The target is the ribonuclease toxin immunity protein CdiI, from Pseudomonadota.

Target sequence: MDFPIVLEENLFPMQAFFNAMPARSLISVLTAFCGGVGAGFNDAVCEFPDELNEGETQFEGVRFYIFDEELTVASSEFFDVLSKVCFIYIERYPDMSEEVGDLLEKLAVRLRERDSSHPH

Starting nanobody, numbered sequentially along the chain: QVQLQESGGGLVQPGGSLTLSCAASGYTSSIYFMGWFRQAPGKENEGVAAILTKSGYPTYADSVKGRFTISRDNAKDTVYLRMNSLKPEDTAIYYCASGGIAYLSPRSADYWGQGTQVTVSS

Structure prediction before any mutation:
């Protein structure tokens, strides 16, 4: 595993997503997150409310699936865990620190704007 | 290069409030957060709060959520830590720090201030 993070047991779907994500995918995944687009690795999926189709049940925060387990976390908890994953990445690839930092800044702006409004 | 100067530490009673300040100079494009770390006697250094330098997005350790607020001035040269509902376990040397990724671990910090003592005691 490129990101062997350990979370509390009730956060297992989020842990499984980051444990399954390869390091080579981090930049593309961060870029997708900045556009409100999730990602999936094997059976582990990350989903944003922006991706919901008409008629689907709305949620706030970020949603994770692993098999039939579902978890929705607050944007702040998601961002804290993502920041840990990004720190592991730049310890391995220090030349990427500015690109990762810029993407995290962009994502932070999006999460704050989404949480402070309820777009349809 | 980056220089960090803390102020505002002191002695306060349990339940009291205190605000720390950190003035920064010498920024580079590789600095993505400013924040606060603390070290209590006999304990490891731990992250308290951080703020992203561009967006101003805050992060907090679980132990201080709801009690502490990190903020910055309009010029983005000074970061504040407003500490409310202080407890004896908040007693520590508080360090201003900055670095590349706002993960609340001492390993994420590249630059450190000198520290300011906060003591919460009856």
């Amino acid at each position: 595993m490129d990101f062997p993070i350990v979370l509390e047991e009730n956060l297992f779907p989020m842990q499984a997503f980051f444990n399954a994500m390869p390091a080579r995918s981090l930049i593309s995944v961060l870029t997708a997150f900045c556009g409100g687009v999730g990602a999936g690795f094997n059976d582990a999926v990350c989903e944003f409310p922006d991706e919901l189709n008409e008629g689907e049940t709305q949620f706030e925060g970020v949603r994770f699936y692993i098999f039939d387990e579902e978890l929705t976390v607050a944007s702040s908890e998601f961002f804290d865990v993502l920041s840990k994953v990004c720190f592991i990445y730049i310890e391995r690839y220090p030349d990427m620190s500015e690109e990762v930092g810029d993407l995290l800044e962009k994502l932070a702006v999006r999460l704050r704007e989404r949480d402070s409004s309820h777009p349809h | 290069q980056v220089q960090l100067q803390e102020s505002g530490g002191g002695l306060v009673q349990p339940g009291g409030s205190l605000t720390l300040s950190c003035a920064a100079s010498g920024y580079t494009s590789s600095i993505y957060f400013m924040g606060w770390f603390r070290q209590a006697p006999g304990k490891e250094n731990e992250g308290v709060a951080a703020i992203l330098t561009k967006s101003g997005y805050p992060t907090y350790a679980d132990s201080v959520k709801g009690r502490f607020t990190i903020s910055r001035d309009n010029a983005k040269d000074t970061v504040y830590l407003r500490m409310n509902s202080l407890k004896p376990e908040d007693t520590a040397i508080y360090y201003c720090a900055s670095g590349g990724i706002a993960y609340l671990s001492p390993r994420s910090a590249d630059y450190w201030g000198q520290g300011t003592q906060v003591t919460v005691s009856s």

Every structure and binding outcome here comes from prediction, with nothing measured in the laboratory.

## Variant 1: R107D

The swap R107D, in the binder's CDR3, makes predicted binding far weaker than that of the starting design. R107 lies against target F87 and forms a salt bridge with target E91. With aspartate there, the complex cannot be modelled with confidence. The short, negative side chain probably gives up both contacts and may repel E91. The starting design remains the running best.

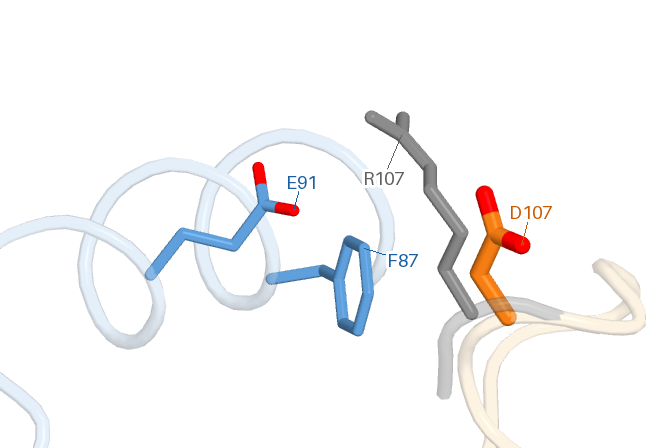
R107D beside target F87 and E91, with the old side chain in gray, the new one in orange and target residues in blue. Dashes in these pictures mark polar contacts in a single prediction; the text goes by what most predictions agree on, which may be fewer bonds.

## Variant 2: Y103D

With Y103D, also in CDR3, computed binding goes down sharply. The tyrosine rests on target K84 and F87, whereas the variant has no reliable placement on the target. An aromatic ring can cover both a lysine's hydrocarbon stem and a phenylalanine ring, and a small, charged aspartate is likely a poor partner for that surface.

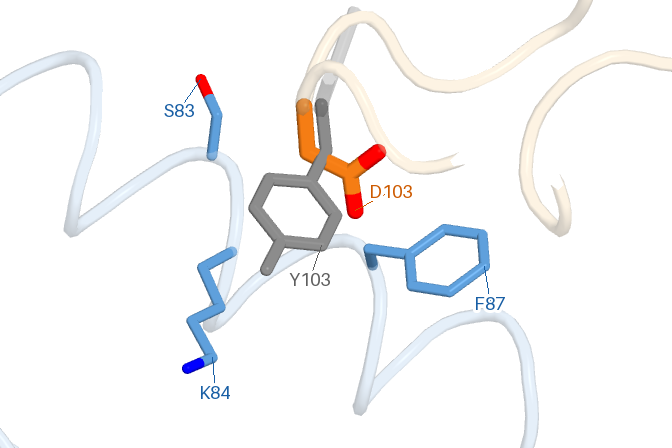
Y103D laid onto the earlier design's pose, with target S83, K84 and F87.

## Variant 3: I101L

The CDR3 swap I101L greatly reduces predicted binding. I101 sits in a hydrophobic patch made of target F87, I90 and L104, and leucine leaves the binding arrangement uncertain. The two side chains have the same size but branch at different carbons, which suggests that this patch is sensitive to shape.

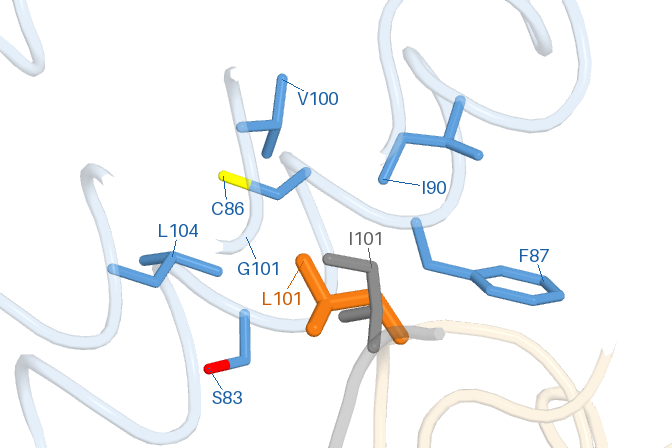
I101L among target S83, C86, F87, I90, V100, G101 and L104.

## Variant 4: I101V

For I101V, predicted binding is weaker than for the running best. Valine keeps the contacts with target F87 and I90 but no longer reaches L104, and elsewhere binder Y32 stops packing against target D102. Valine branches next to the backbone, as isoleucine does, but is one carbon smaller, so it seems to fit the patch without filling it.

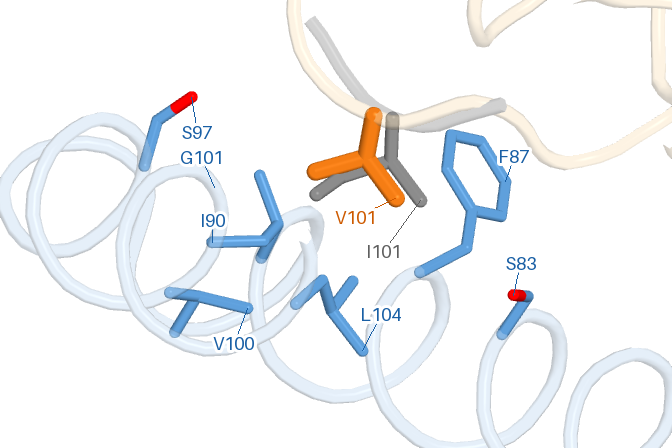
I101V with nearby target residues, including F87, I90 and L104.

## Variant 5: S55R

In CDR2, S55R sends computed binding steeply down. The backbone of S55 hydrogen-bonds to target E105 and R112, and its hydroxyl also bonds to E105. No dependable complex emerges with arginine. Although its charge could complement E105, its bulk may disrupt this close backbone approach, and R112 may repel it.

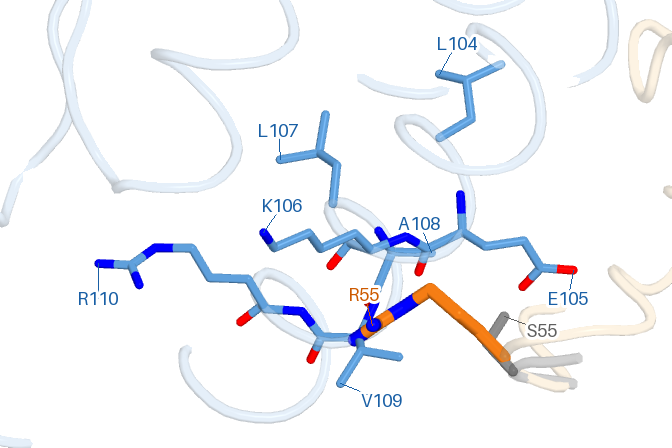
S55R overlaid on the earlier design's pose, beside target residues L104 through R110.

## Variant 6: I101W

Predicted binding is much reduced with I101W in CDR3. Where isoleucine nestles against target F87, I90 and L104, tryptophan yields no trustworthy set of contacts. Its rigid double ring is hydrophobic but probably too large for the space between the proteins.

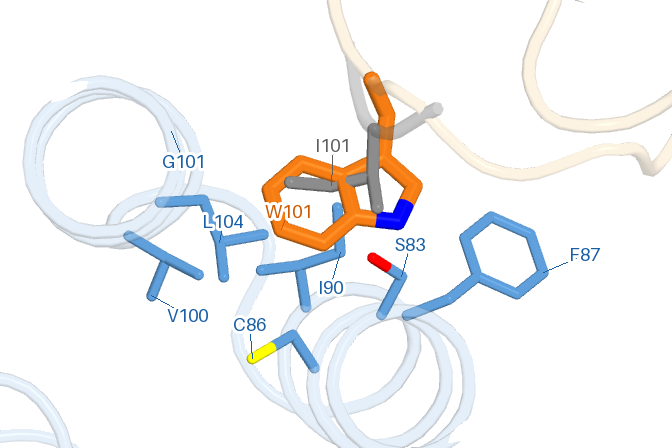
I101W surrounded by target residues including C86, F87, I90 and L104.

## Variant 7: R107M

The CDR3 swap R107M leaves predicted binding far weaker, and the binder's position becomes uncertain. Methionine could in principle imitate the way arginine's stem lies on target F87, but it cannot form the salt bridge to target E91. Since a neutral residue fares badly just as aspartate does, the positive charge itself appears to matter.

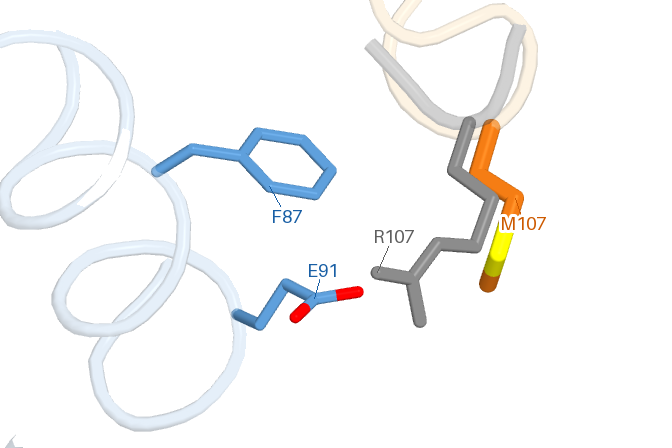
R107M placed on the earlier design's pose, near target F87 and E91.

## Variant 8: Y57H

With Y57H in CDR2, computed binding goes down a long way. The tyrosine spans target F79, A108 and R112, while the histidine variant settles into no convincing complex. Histidine is still aromatic, but its smaller, more polar ring may cover too little of this surface.

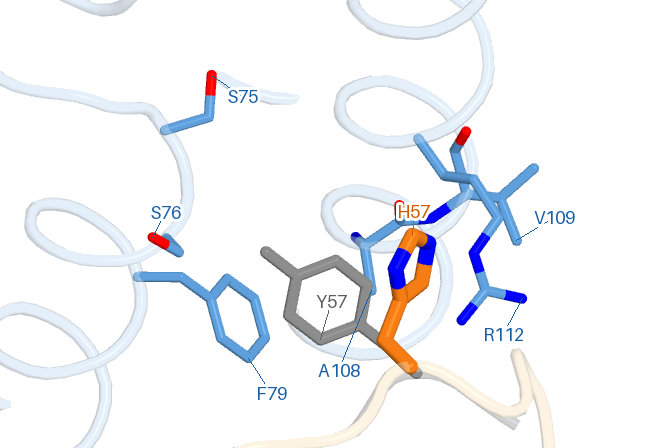
Y57H on the earlier design's pose, with target residues including F79, A108 and R112.

## Variant 9: I101F

The swap I101F in CDR3 makes predicted binding much weaker. Isoleucine's fit against target F87, I90 and L104 gives way to a model too uncertain to read. Taken with leucine, valine and tryptophan, phenylalanine suggests that hydrophobicity alone is insufficient, and that both isoleucine's branching and its length count.

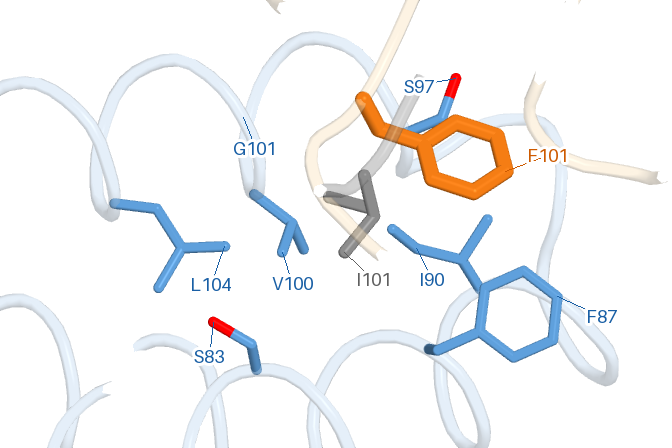
I101F near target S83, F87, I90, S97, V100, G101 and L104.

## Variant 10: L52R

After L52R in CDR2, predicted binding is heavily reduced. L52 lies against target F79 and E105, and the arginine variant cannot be placed reliably. A nearby glutamate does not guarantee a salt bridge. E105 already bonds to the binder's CDR2 backbone, and a long, charged side chain may crowd that arrangement.

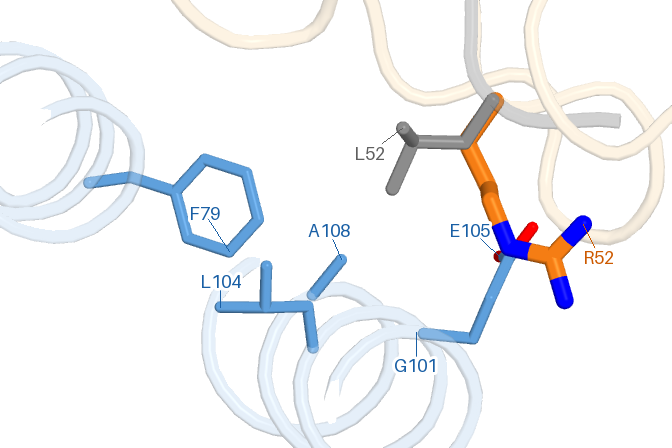
L52R superimposed on the earlier design's pose, with target F79, G101, L104, E105 and A108.

## Variant 11: T59E

The CDR2 swap T59E takes computed binding far down. Threonine only grazes target D80, and with glutamate the prediction offers no firm picture of the complex. Repulsion between the acidic side chains is a plausible cause, so even a position with little contact can restrict the choice of charge.

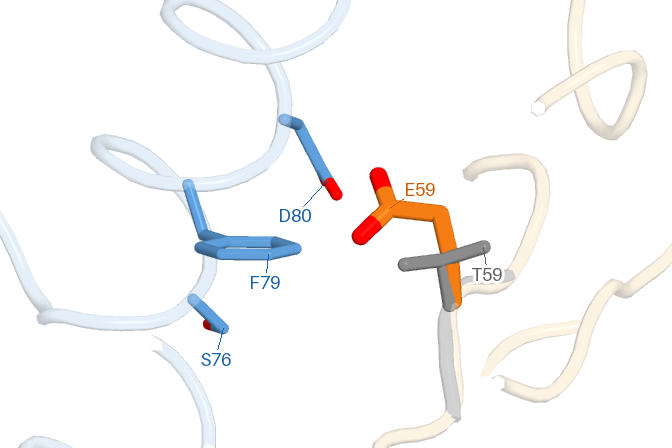
T59E laid onto the earlier design's pose, beside target S76, F79 and D80.

## Variant 12: R107I

For R107I in CDR3, predicted binding is far weaker, and the docking is unresolved. Isoleucine offers hydrophobic surface to target F87 but nothing to target E91. Aspartate, methionine and isoleucine all remove arginine's salt bridge, which is the simplest inferred explanation for their shared outcome.

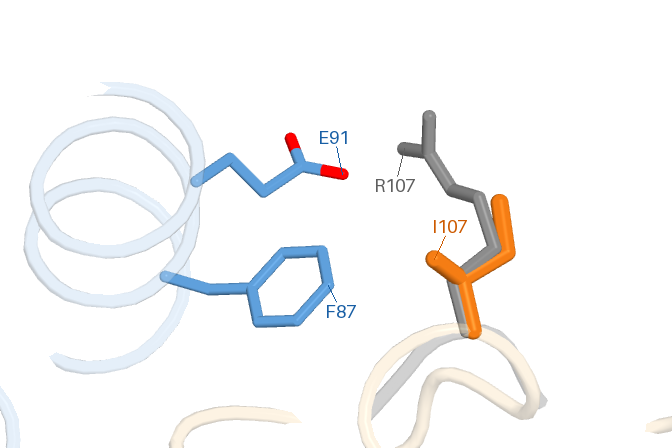
R107I overlaid on the earlier design's pose, with target F87 and E91.

## Variant 13: Y32H

With Y32H in CDR1, predicted binding is improved, and this variant becomes the running best. Tyrosine lies across target E98, G101, D102 and E105, hydrogen-bonding to the backbone of E98 and the side chain of D102. Histidine packs only against E98 and G101, and trades the E98 backbone bond for one to the D102 backbone while keeping the side-chain bond. The compact, polar ring may suit this acidic stretch of helix better, even though it covers less of it.

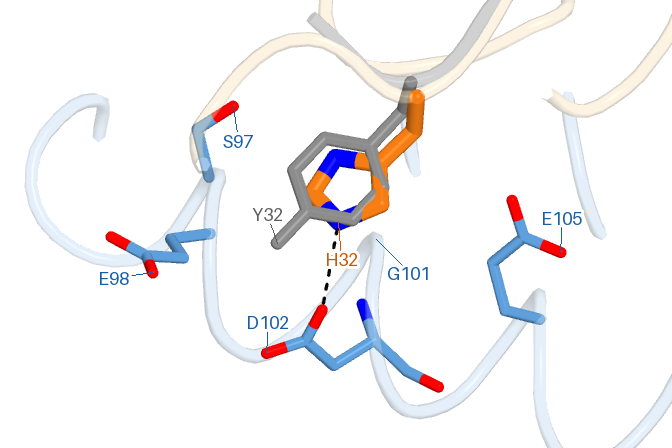
Y32H facing target S97, E98, G101, D102 and E105.

## Variant 14: H32R

At the same position, H32R makes predicted binding much weaker than that of the new running best. Arginine forms salt bridges with target E98 and D102 and still touches G101. However, binder S29 loses its hydrogen bond to E98, and the backbone of binder T53 loses its bond to target E105. Accommodating the long side chain may shift the neighbouring loops at a cost the salt bridges cannot repay. H32 stays.

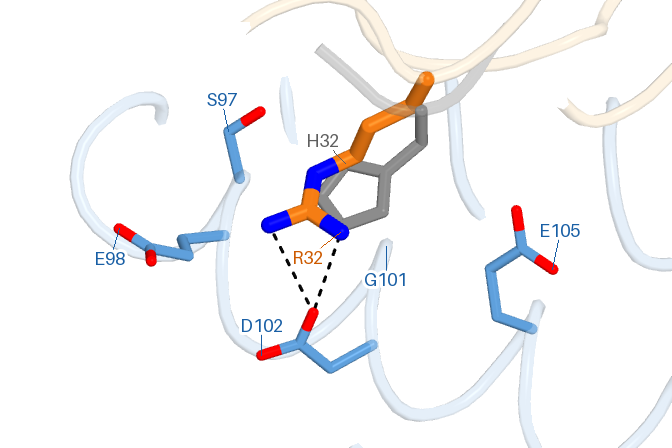
H32R alongside target S97, E98, G101, D102 and E105.

## Variant 15: A102V

Computed binding goes down with A102V in CDR3. Alanine just brushes target S83, whereas valine makes a backbone hydrogen bond to it, and binder I101 gains contact with target C86. Meanwhile binder H32 shifts its packing from target E98 to D102 and loses its hydrogen bond to the D102 side chain. The disturbance in CDR1 may outweigh the local gains, and the swap is not kept.

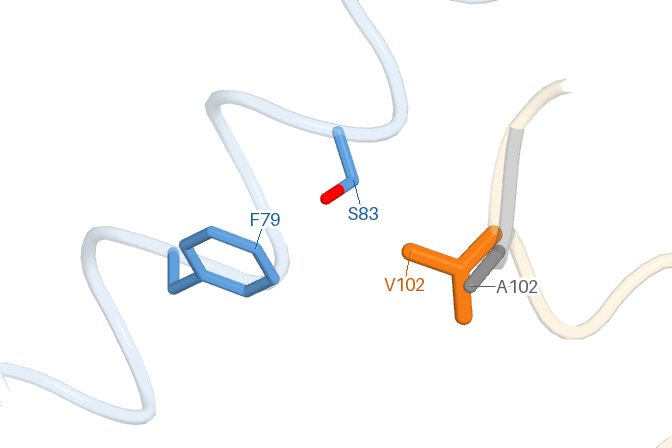
A102V next to target F79 and S83.

## Variant 16: T53L

The CDR2 swap T53L makes predicted binding stronger and joins Y32H in the running best. Both threonine and leucine hydrogen-bond to target E105 through the backbone, an interaction that needs no particular side chain. The contacts do not explain the gain.

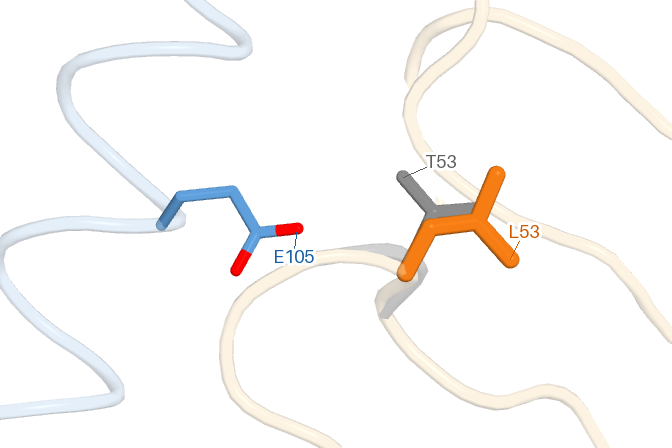
T53L beside target E105.

## Variant 17: L52Y

With L52Y in CDR2, predicted binding is greatly reduced. Leucine tucks against target F79 and E105, while tyrosine leaves the binder without a credible position. Tyrosine and arginine are both larger and more polar than leucine, so this site probably needs a hydrophobic side chain of moderate size. L52 stays.

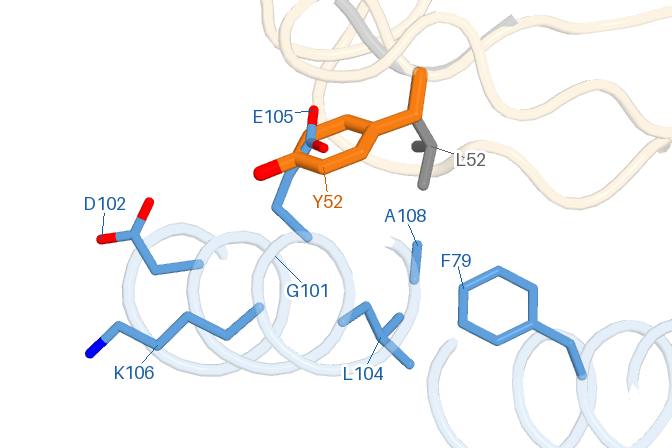
L52Y on the earlier design's pose, with target residues including F79, L104 and E105.

## Variant 18: A102P

For A102P in CDR3, computed binding goes up, and the swap is carried forward. Alanine's light touch on target S83 widens to light contacts with F79, S83 and L104, and binder I101 gains packing against target C86. Valine also brings that C86 contact, but proline does so without disturbing binder H32. Its ring restricts the backbone and may hold the loop in a shape that seats I101 well.

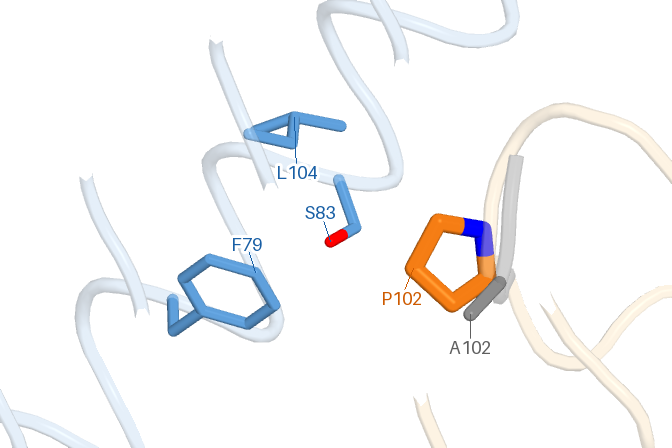
A102P near target F79, S83 and L104.

## The final design

The best design overall carries Y32H, T53L and A102P. Its predicted binding is far stronger than that of the start, and its interface is modelled with confidence.

Final sequence: QVQLQESGGGLVQPGGSLTLSCAASGYTSSIHFMGWFRQAPGKENEGVAAILLKSGYPTYADSVKGRFTISRDNAKDTVYLRMNSLKPEDTAIYYCASGGIPYLSPRSADYWGQGTQVTVSS

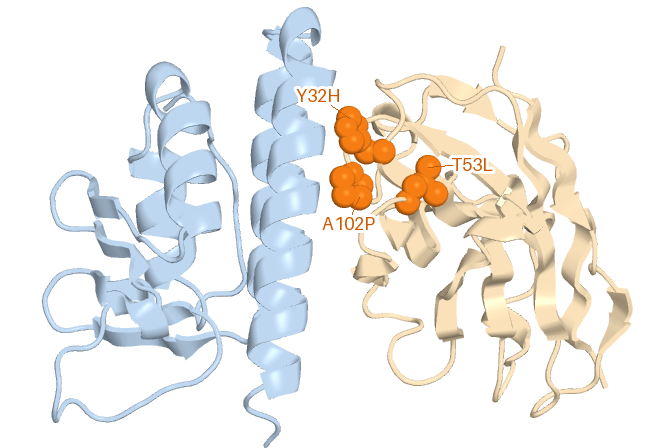
The whole final complex, with the target in pale blue, the binder in pale orange and the side chains changed by Y32H, T53L and A102P as orange spheres.

The predictions favor a binder that covers the hydrophobic patches on CdiI's helices and complements the acidic residues around them. In CDR3, that means isoleucine at 101 against target C86, F87, I90, V100 and L104, followed by proline at 102. It also means tyrosine at 103 over target S83, K84 and F87, and arginine at 107 to pair with target E91.

In CDR2, the favored arrangement keeps the backbone of residues 53 to 56 close enough to hydrogen-bond to target E105 and R112, with leucine at 53 and a small serine at 55. Binder L52 and Y57 cover target F79. In the final model, target D80 takes a hydrogen bond from binder T59 and a salt bridge from framework K65. In CDR1, a compact histidine at 32 bonds to target D102 while binder S29 bonds to target E98.

The predictions disfavor acidic residues at binder positions 59, 103 and 107, loss of the positive charge at 107, and a smaller ring at 57. They also argue against reshaping the side chain at 101, adding bulk at 52 or 55, and placing arginine at 32 or valine at 102, where new contacts come at the expense of existing hydrogen bonds.